# Reading the interface between a minibinder and a DUF6869 protein

The surface that this binder covers is built from several helices and their neighbouring loops, and it mixes charged side chains with aromatic rings and small nonpolar residues. It belongs to a DUF6869 domain-containing protein from Gammaproteobacteria. The 63-residue minibinder meets it mainly through its first and second helices.

The target sequence, which may be one domain of the protein: MENNSYKIKTDELSKEWIEAYTNEESNDVDLHWAIEYVIELAYKSNYDELWKFIKHTYQQDILQKIISILAAGPMEDLLLKAGEQYIDDIKELARKYPKFNYLLGGVWQNYISADVWMRVLKARNEAW

The starting binder: QVEQAKNSLYGELARRAAENDLSRDEMKILRDVRKRARLLRFETGEPVTEEQADRIVREVLAR

Folding the sequences together gives this model.
Amino acid sequence: MENNSYKIKTDELSKEWIEAYTNEESNDVDLHWAIEYVIELAYKSNYDELWKFIKHTYQQDILQKIISILAAGPMEDLLLKAGEQYIDDIKELARKYPKFNYLLGGVWQNYISADVWMRVLKARNEAW
Amino acid sequence: QVEQAKNSLYGELARRAAENDLSRDEMKILRDVRKRARLLRFETGEPVTEEQADRIVREVLAR
Repeated sequence: MENNSYKIKTDELSKEWIEAYTNEESNDVDLHWAIEYVIELAYKSNYDELWKFIKHTYQQDILQKIISILAAGPMEDLLLKAGEQYIDDIKELARKYPKFNYLLGGVWQNYISADVWMRVLKARNEAW
Repeated sequence: QVEQAKNSLYGELARRAAENDLSRDEMKILRDVRKRARLLRFETGEPVTEEQADRIVREVLAR
């Protein structure tokens, strides 16, 4: 089957991802394509696109549930896999924008490196 | 908490993720586990225990 390499626009991806989790039913065995796409960004180390997705999505008018998932999933993936690369940009956004600072409050260390984690802790105001 | 999770089901998945040792399907499992654990934390207001995290892993794996 022929597949064109059509790149999904970040705003379209974000909208579909938010809707997917907003409408998620318990025990759904098939993941929505947008959820799979964002997981695949981390799996294939496409961190530039992952970071663009995070930056667009946190700004949207979204429920606490969705902010929690954004923190636990894409944000932790970025910090775990590429934290050294993005931590300076992350600190700047957390300083400038209370909503981004709030997003960091939902991040757990897990196996994020000690250096990156200490910088996250210094950047964010509180854990929630 | 991270240190205490090293020898649990959750801790093993998280460690393997950090070491790039997960398949695509395992990444999907871990993502679902992290989601459920974070939502539980938010609902209860309490740190998620190692036992609770492992229960979540078992629940996701049983689907």

All structures here are computed, and each outcome is a prediction based on the modelled interface, not a measurement. Each step makes one or two substitutions in the best design so far.

## The first helix and the target's aromatic loop

Step 1 tests A to L at position 14, and the variant is predicted to bind less strongly than the starting design. In the binder's first helix, A14 rests against target Y111. Leucine also reaches target N110, but binder R34 loses its hydrogen bond to the backbone of target G73. The extra bulk may disturb how the helices sit, and alanine stays.

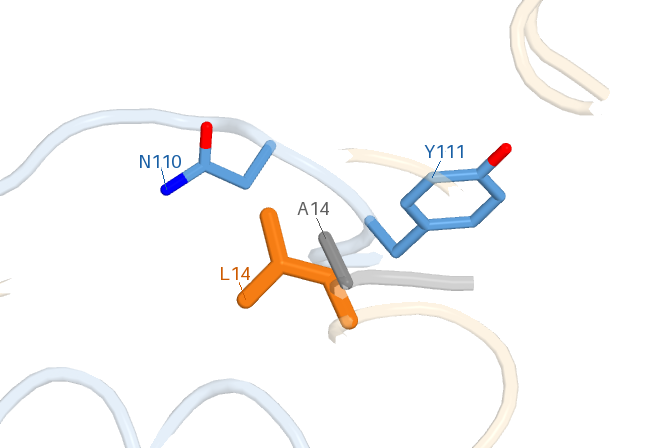
A to L at position 14 beside target N110 and Y111, with the old side chain gray, the new one orange and the target's residues blue. Only one of the repeated predictions is pictured each time, with dashes for its possible hydrogen bonds; a bond that most other predictions lack is treated as absent in the text.

## The second helix and the loop before it

Step 2 alters the binder by F to L at position 42, and its predicted grip loosens greatly. Binder F42 lies against target Q64 and W128. Leucine still touches both, although binder R34 loses its bond to target G73 and binder R41 leaves target W108. A flat ring probably fills this site better than a smaller aliphatic group.

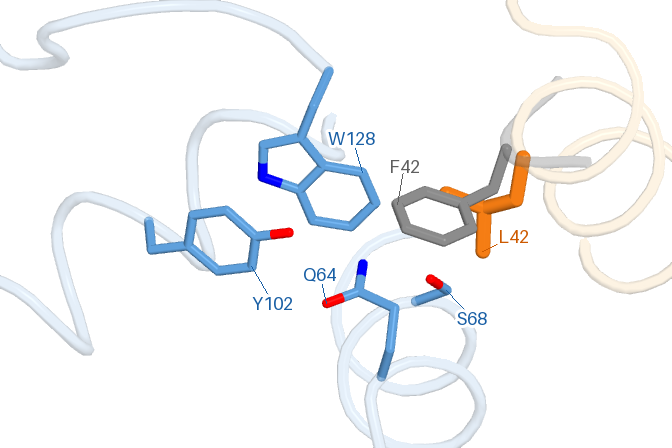
F to L at position 42, with target Q64, S68, Y102 and W128.

With R to G at position 34 and F to I at position 42 in place, step 3 is predicted to engage the target far worse than the best design so far. Binder R34 forms a salt bridge with target D77 and hydrogen bonds to the backbone of target A72 and G73, whereas glycine only grazes A72. Isoleucine keeps the partners of F42, but the binder shifts and loses contacts with target E40 and Y43. Either substitution could contribute.

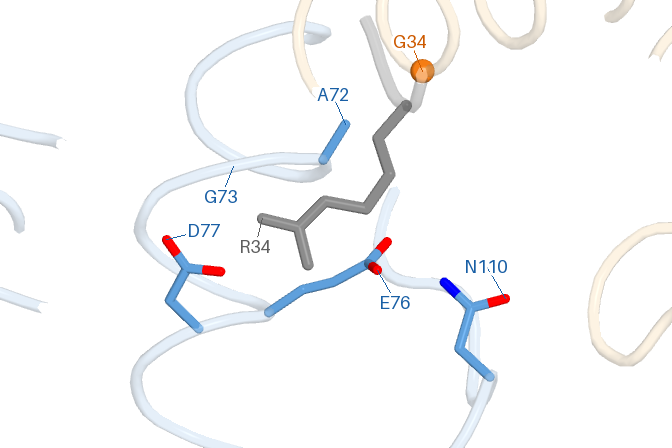
R to G at position 34, with target A72, G73, E76, D77 and N110.

Step 4 tests F to W at position 42, and predicted binding is far weaker. Tryptophan keeps the contact with target Q64 but loses target W128. Aromatic character alone seems insufficient, perhaps because the larger ring cannot settle where phenylalanine does.

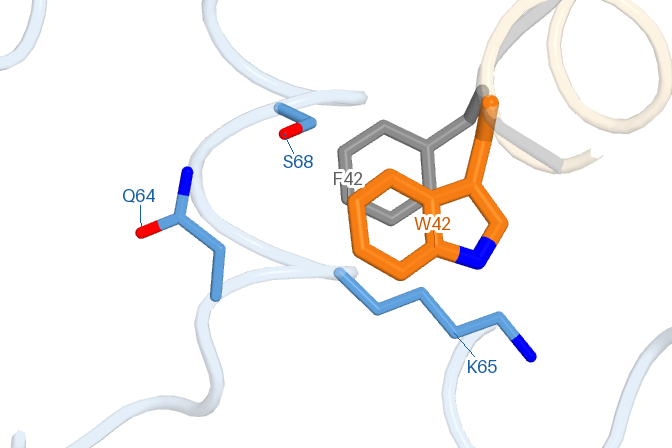
F to W at position 42, with the old binder laid onto the new pose, near target Q64, K65 and S68.

Step 5 changes K to M at position 35, and the modelled hold slackens sharply. Binder K35 lays its hydrocarbon stem against target Y21 and I69 while its charged tip pairs with target E24. Methionine preserves the nonpolar contacts but cannot form the salt bridge, which suggests that the charge matters.

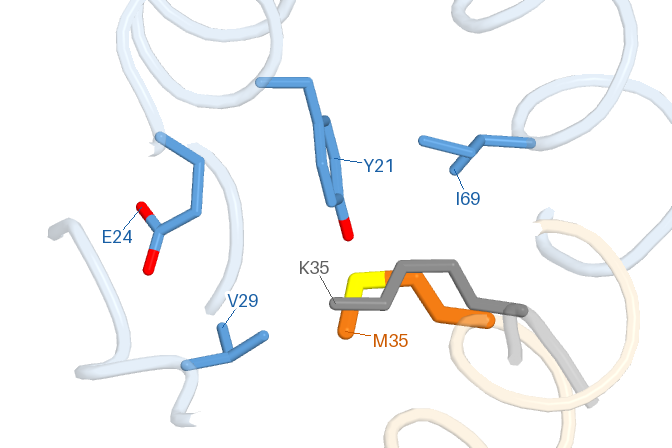
K to M at position 35, with target Y21, E24, V29 and I69.

With R to P at position 38, step 6 is expected to engage the target far less well. Binder R38 touches target S68, A72, G106 and W108, forms a salt bridge with E76 and hydrogen-bonds to the backbone of G106. Proline instead meets target I69, A72 and G73 in a shifted pose, and binder R15 and A18 leave target Y111. Proline also tends to distort helices, so both lost contacts and backbone strain are plausible causes.

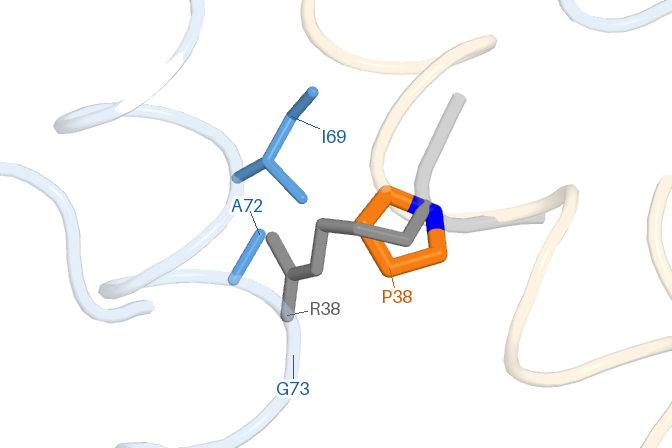
R to P at position 38, with the old binder laid onto the new pose, near target I69, A72 and G73.

Step 7 tests Q to N at position 4 together with F to L at position 42, and the variant is predicted to bind far less strongly. Position 4, in the binder's N-terminal loop, makes no stable target contact with either residue. Leucine again touches target Q64 and W128. Since it causes a large drop alone in step 2, it is probably enough to explain this one.

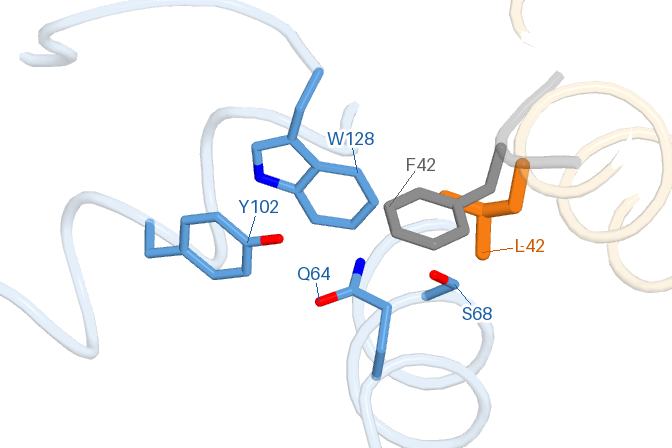
F to L at position 42, beside target Q64, S68, Y102 and W128.

Step 8 alters the binder by F to I at position 42 alone, and the computed grip is much looser. Isoleucine touches target W128 but loses Q64, and binder R34 again gives up its bond to target G73. Leucine, isoleucine and tryptophan all fall well short, pointing to a preference for phenylalanine's particular shape.

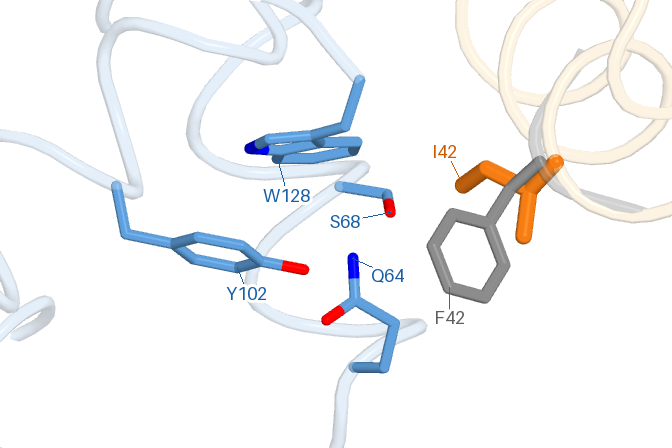
F to I at position 42, with target Q64, S68, Y102 and W128.

With R to D at position 38, step 9 gives far worse predicted engagement. The binder cannot be placed reliably, so there are no new contacts to read. Aspartate is short and negative, and would presumably be repelled by target E76, the partner of the original arginine.

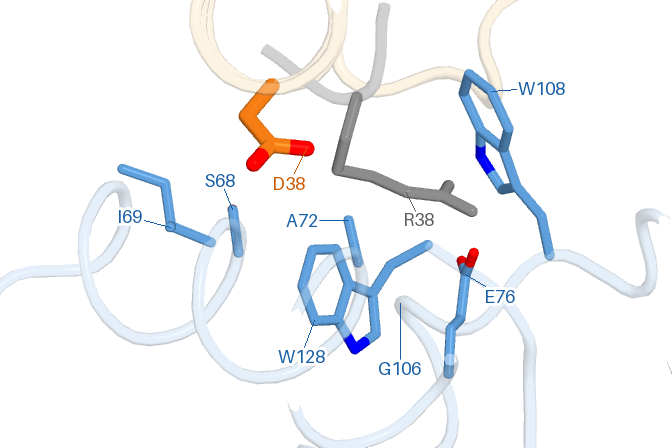
R to D at position 38, with target residues including A72, E76, G106 and W108.

Step 10 tests N to G at position 20, and the variant is computed to bind much more weakly. From the loop between the first two helices, binder N20 hydrogen-bonds to target K81. Glycine hardly reaches that lysine, and the backbone of binder A17 loses its own bond to it. Asparagine may both hold K81 and steady a turn that glycine leaves too flexible.

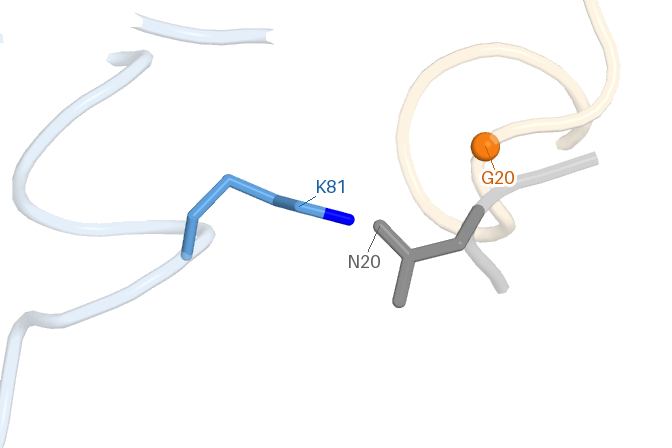
N to G at position 20, with target K81.

Step 11 changes R to F at position 15 and R to Y at position 34, and the predicted hold weakens greatly. Beforehand, binder R15 leans on target Y111, and binder R34 bonds to target D77 and the nearby backbone. Afterwards, no dependable arrangement of the complex emerges. Losing positive charge beside D77 is a plausible cause, but the two substitutions cannot be separated.

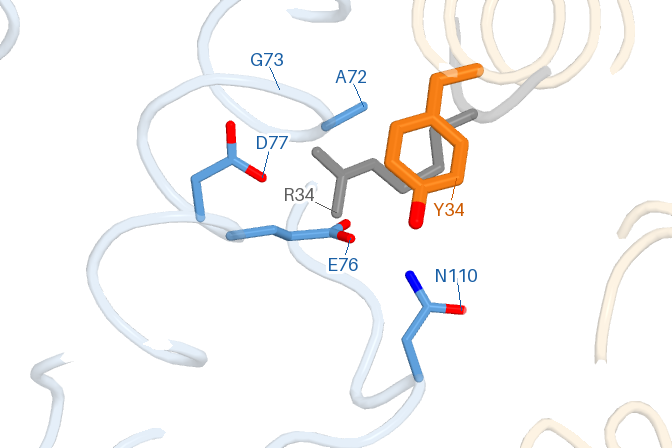
R to Y at position 34, with target A72, G73, E76, D77 and N110.

With R to Q at position 38, step 12 is predicted to engage the target far worse, and the binder's placement is again uncertain. Glutamine suits helices and can donate hydrogen bonds, but it is shorter than arginine and cannot form a salt bridge with target E76. Taken with proline and aspartate, it suggests that this site depends on arginine's reach and charge. The starting design remains the best design so far.

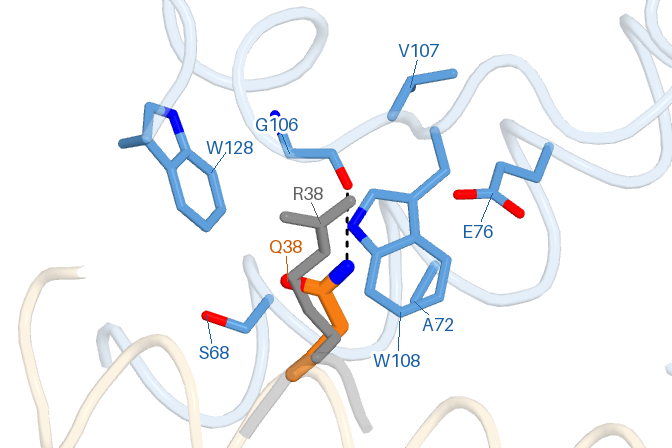
R to Q at position 38, with target residues including A72, E76, G106 and W108.

## The N-terminal loop and the flanks of the interface

Step 13 tests A to F at position 5, and the variant is predicted to bind more strongly. Binder A5 has no lasting contact with the target, whereas phenylalanine reaches target W108. Binder Y10 now touches that tryptophan too, although binder R38 loses contact with target S68. Gathering rings around W108 probably buries more nonpolar surface. This substitution is carried forward.

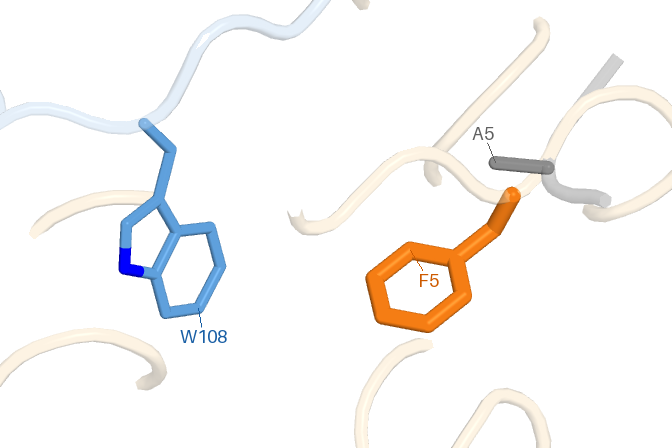
A to F at position 5, with target W108.

Step 14 alters this new best design by A to R at position 17, and its predicted grip stays about the same. Arginine keeps this first-helix position's backbone bond to target K81, and adds a salt bridge with target D77 and a hydrogen bond to the backbone of target A42. It also brings positive charge close to K81, which may cancel those gains. Alanine is retained.

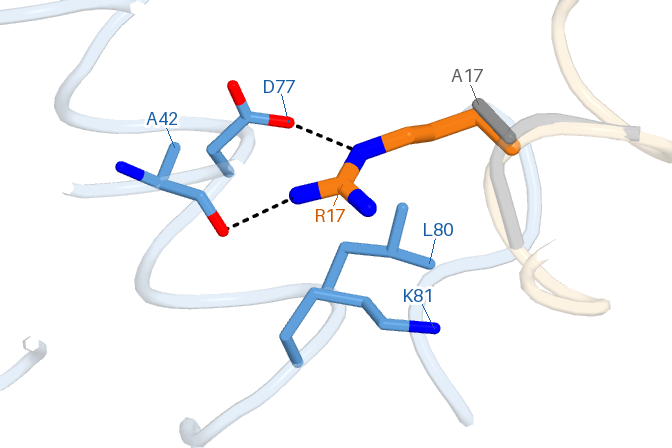
A to R at position 17, with target A42, D77, L80 and K81.

With E to F at position 3 and G to V at position 11, step 15 is modelled to engage the target far worse than the best design so far. Binder position 3 touches target W108 before and after, while valine presses against target Y111, which glycine only brushes. The N-terminal loop gains contacts, but in the first helix Y10, R15 and A17 lose theirs with target W108, Y111 and K81, respectively. Valine may wedge that helix away, though neither substitution is tested alone. Both are dropped.

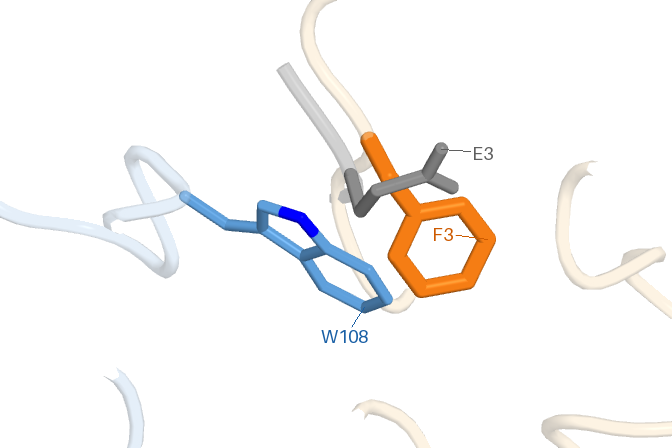
E to F at position 3, with target W108.

Step 16 tests E to H at position 3 with R to Y at position 24, and predicted binding is stronger. Histidine keeps the contact with target W108 and adds a hydrogen bond to it. Early in the second helix, binder R24 pairs with target E40 but sits near the like charge of target K44. Tyrosine gives up both the attraction and the repulsion, lies against target I39, E40 and Y43, and hydrogen-bonds to the backbone of target E36, while its own backbone bonds to Y43. Either substitution may supply the gain, and both are carried forward.

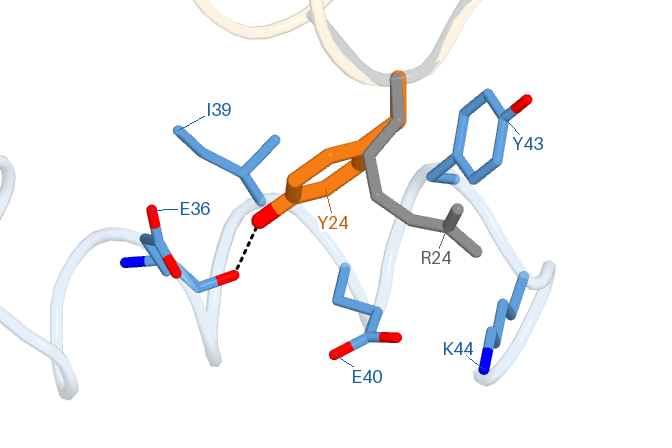
R to Y at position 24, with target E36, I39, E40, Y43 and K44.

Step 17 changes H to Y at position 3 and Q to S at position 4, and the computed grip loosens. In the best design so far, binder H3 hydrogen-bonds to target W108 and binder Q4 to target Q109. Tyrosine finds no consistent partner, and serine merely skims target N110. Binder Y10 gains a bond to N110, apparently too little to compensate, and neither substitution is kept.

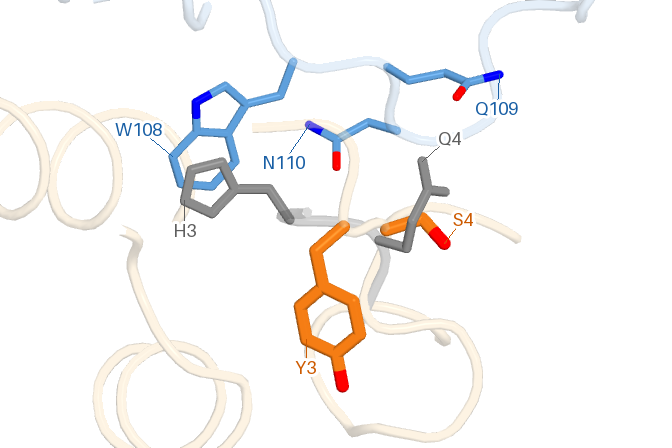
H to Y at position 3 and Q to S at position 4, with target W108, Q109 and N110.

With Q to N at position 4, step 18 is predicted to engage the target about as well as the best design so far, which keeps its glutamine. The shorter asparagine loses the hydrogen bond to target Q109, so that bond seems to contribute little. This hints that position 3 matters more in step 17, although serine and asparagine need not behave alike.

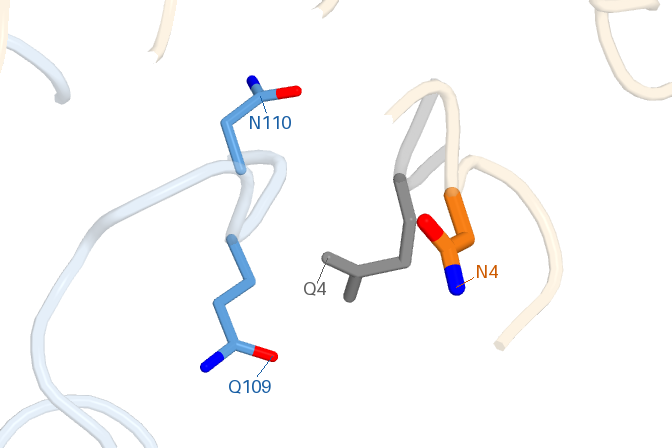
Q to N at position 4, with target Q109 and N110.

## The interface as a whole

The best design overall comes from step 16 and carries E to H at position 3, A to F at position 5 and R to Y at position 24. It is predicted to bind far better than the starting design, and its interface is modelled with confidence.

Its sequence: QVHQFKNSLYGELARRAAENDLSYDEMKILRDVRKRARLLRFETGEPVTEEQADRIVREVLAR

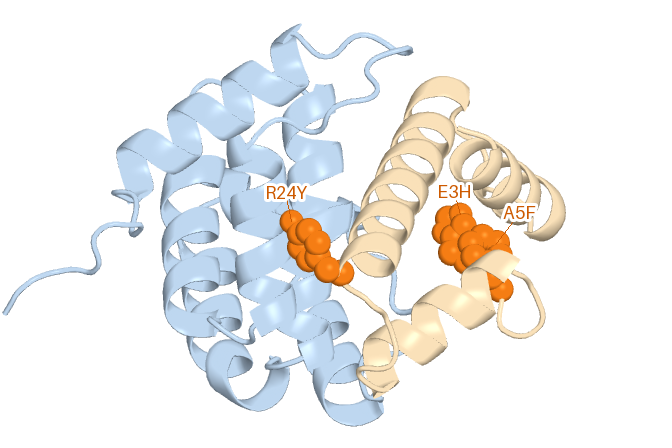
The whole final complex, with the target pale blue, the binder pale orange and the side chains that differ from the start as orange spheres.

The predictions favor a second helix that offers long, positive side chains to the target's acidic residues: binder R38 to target E76, binder K35 to target E24 and probably binder R34 to target D77, though R34 is never changed alone. They also favor phenylalanine at binder position 42, against target Q64 and W128, and asparagine at position 20, beside target K81. Around that core, they reward phenylalanine at position 5 against target W108, and the combination of histidine at position 3 and tyrosine at position 24, rings that can also form hydrogen bonds.

The same predictions argue against shortening or neutralizing the central positive residues, reshaping position 42 or putting glycine at position 20. They prefer a small side chain facing target Y111 at binder position 14, and possibly at position 11, where added bulk makes new contacts but appears to unsettle existing ones.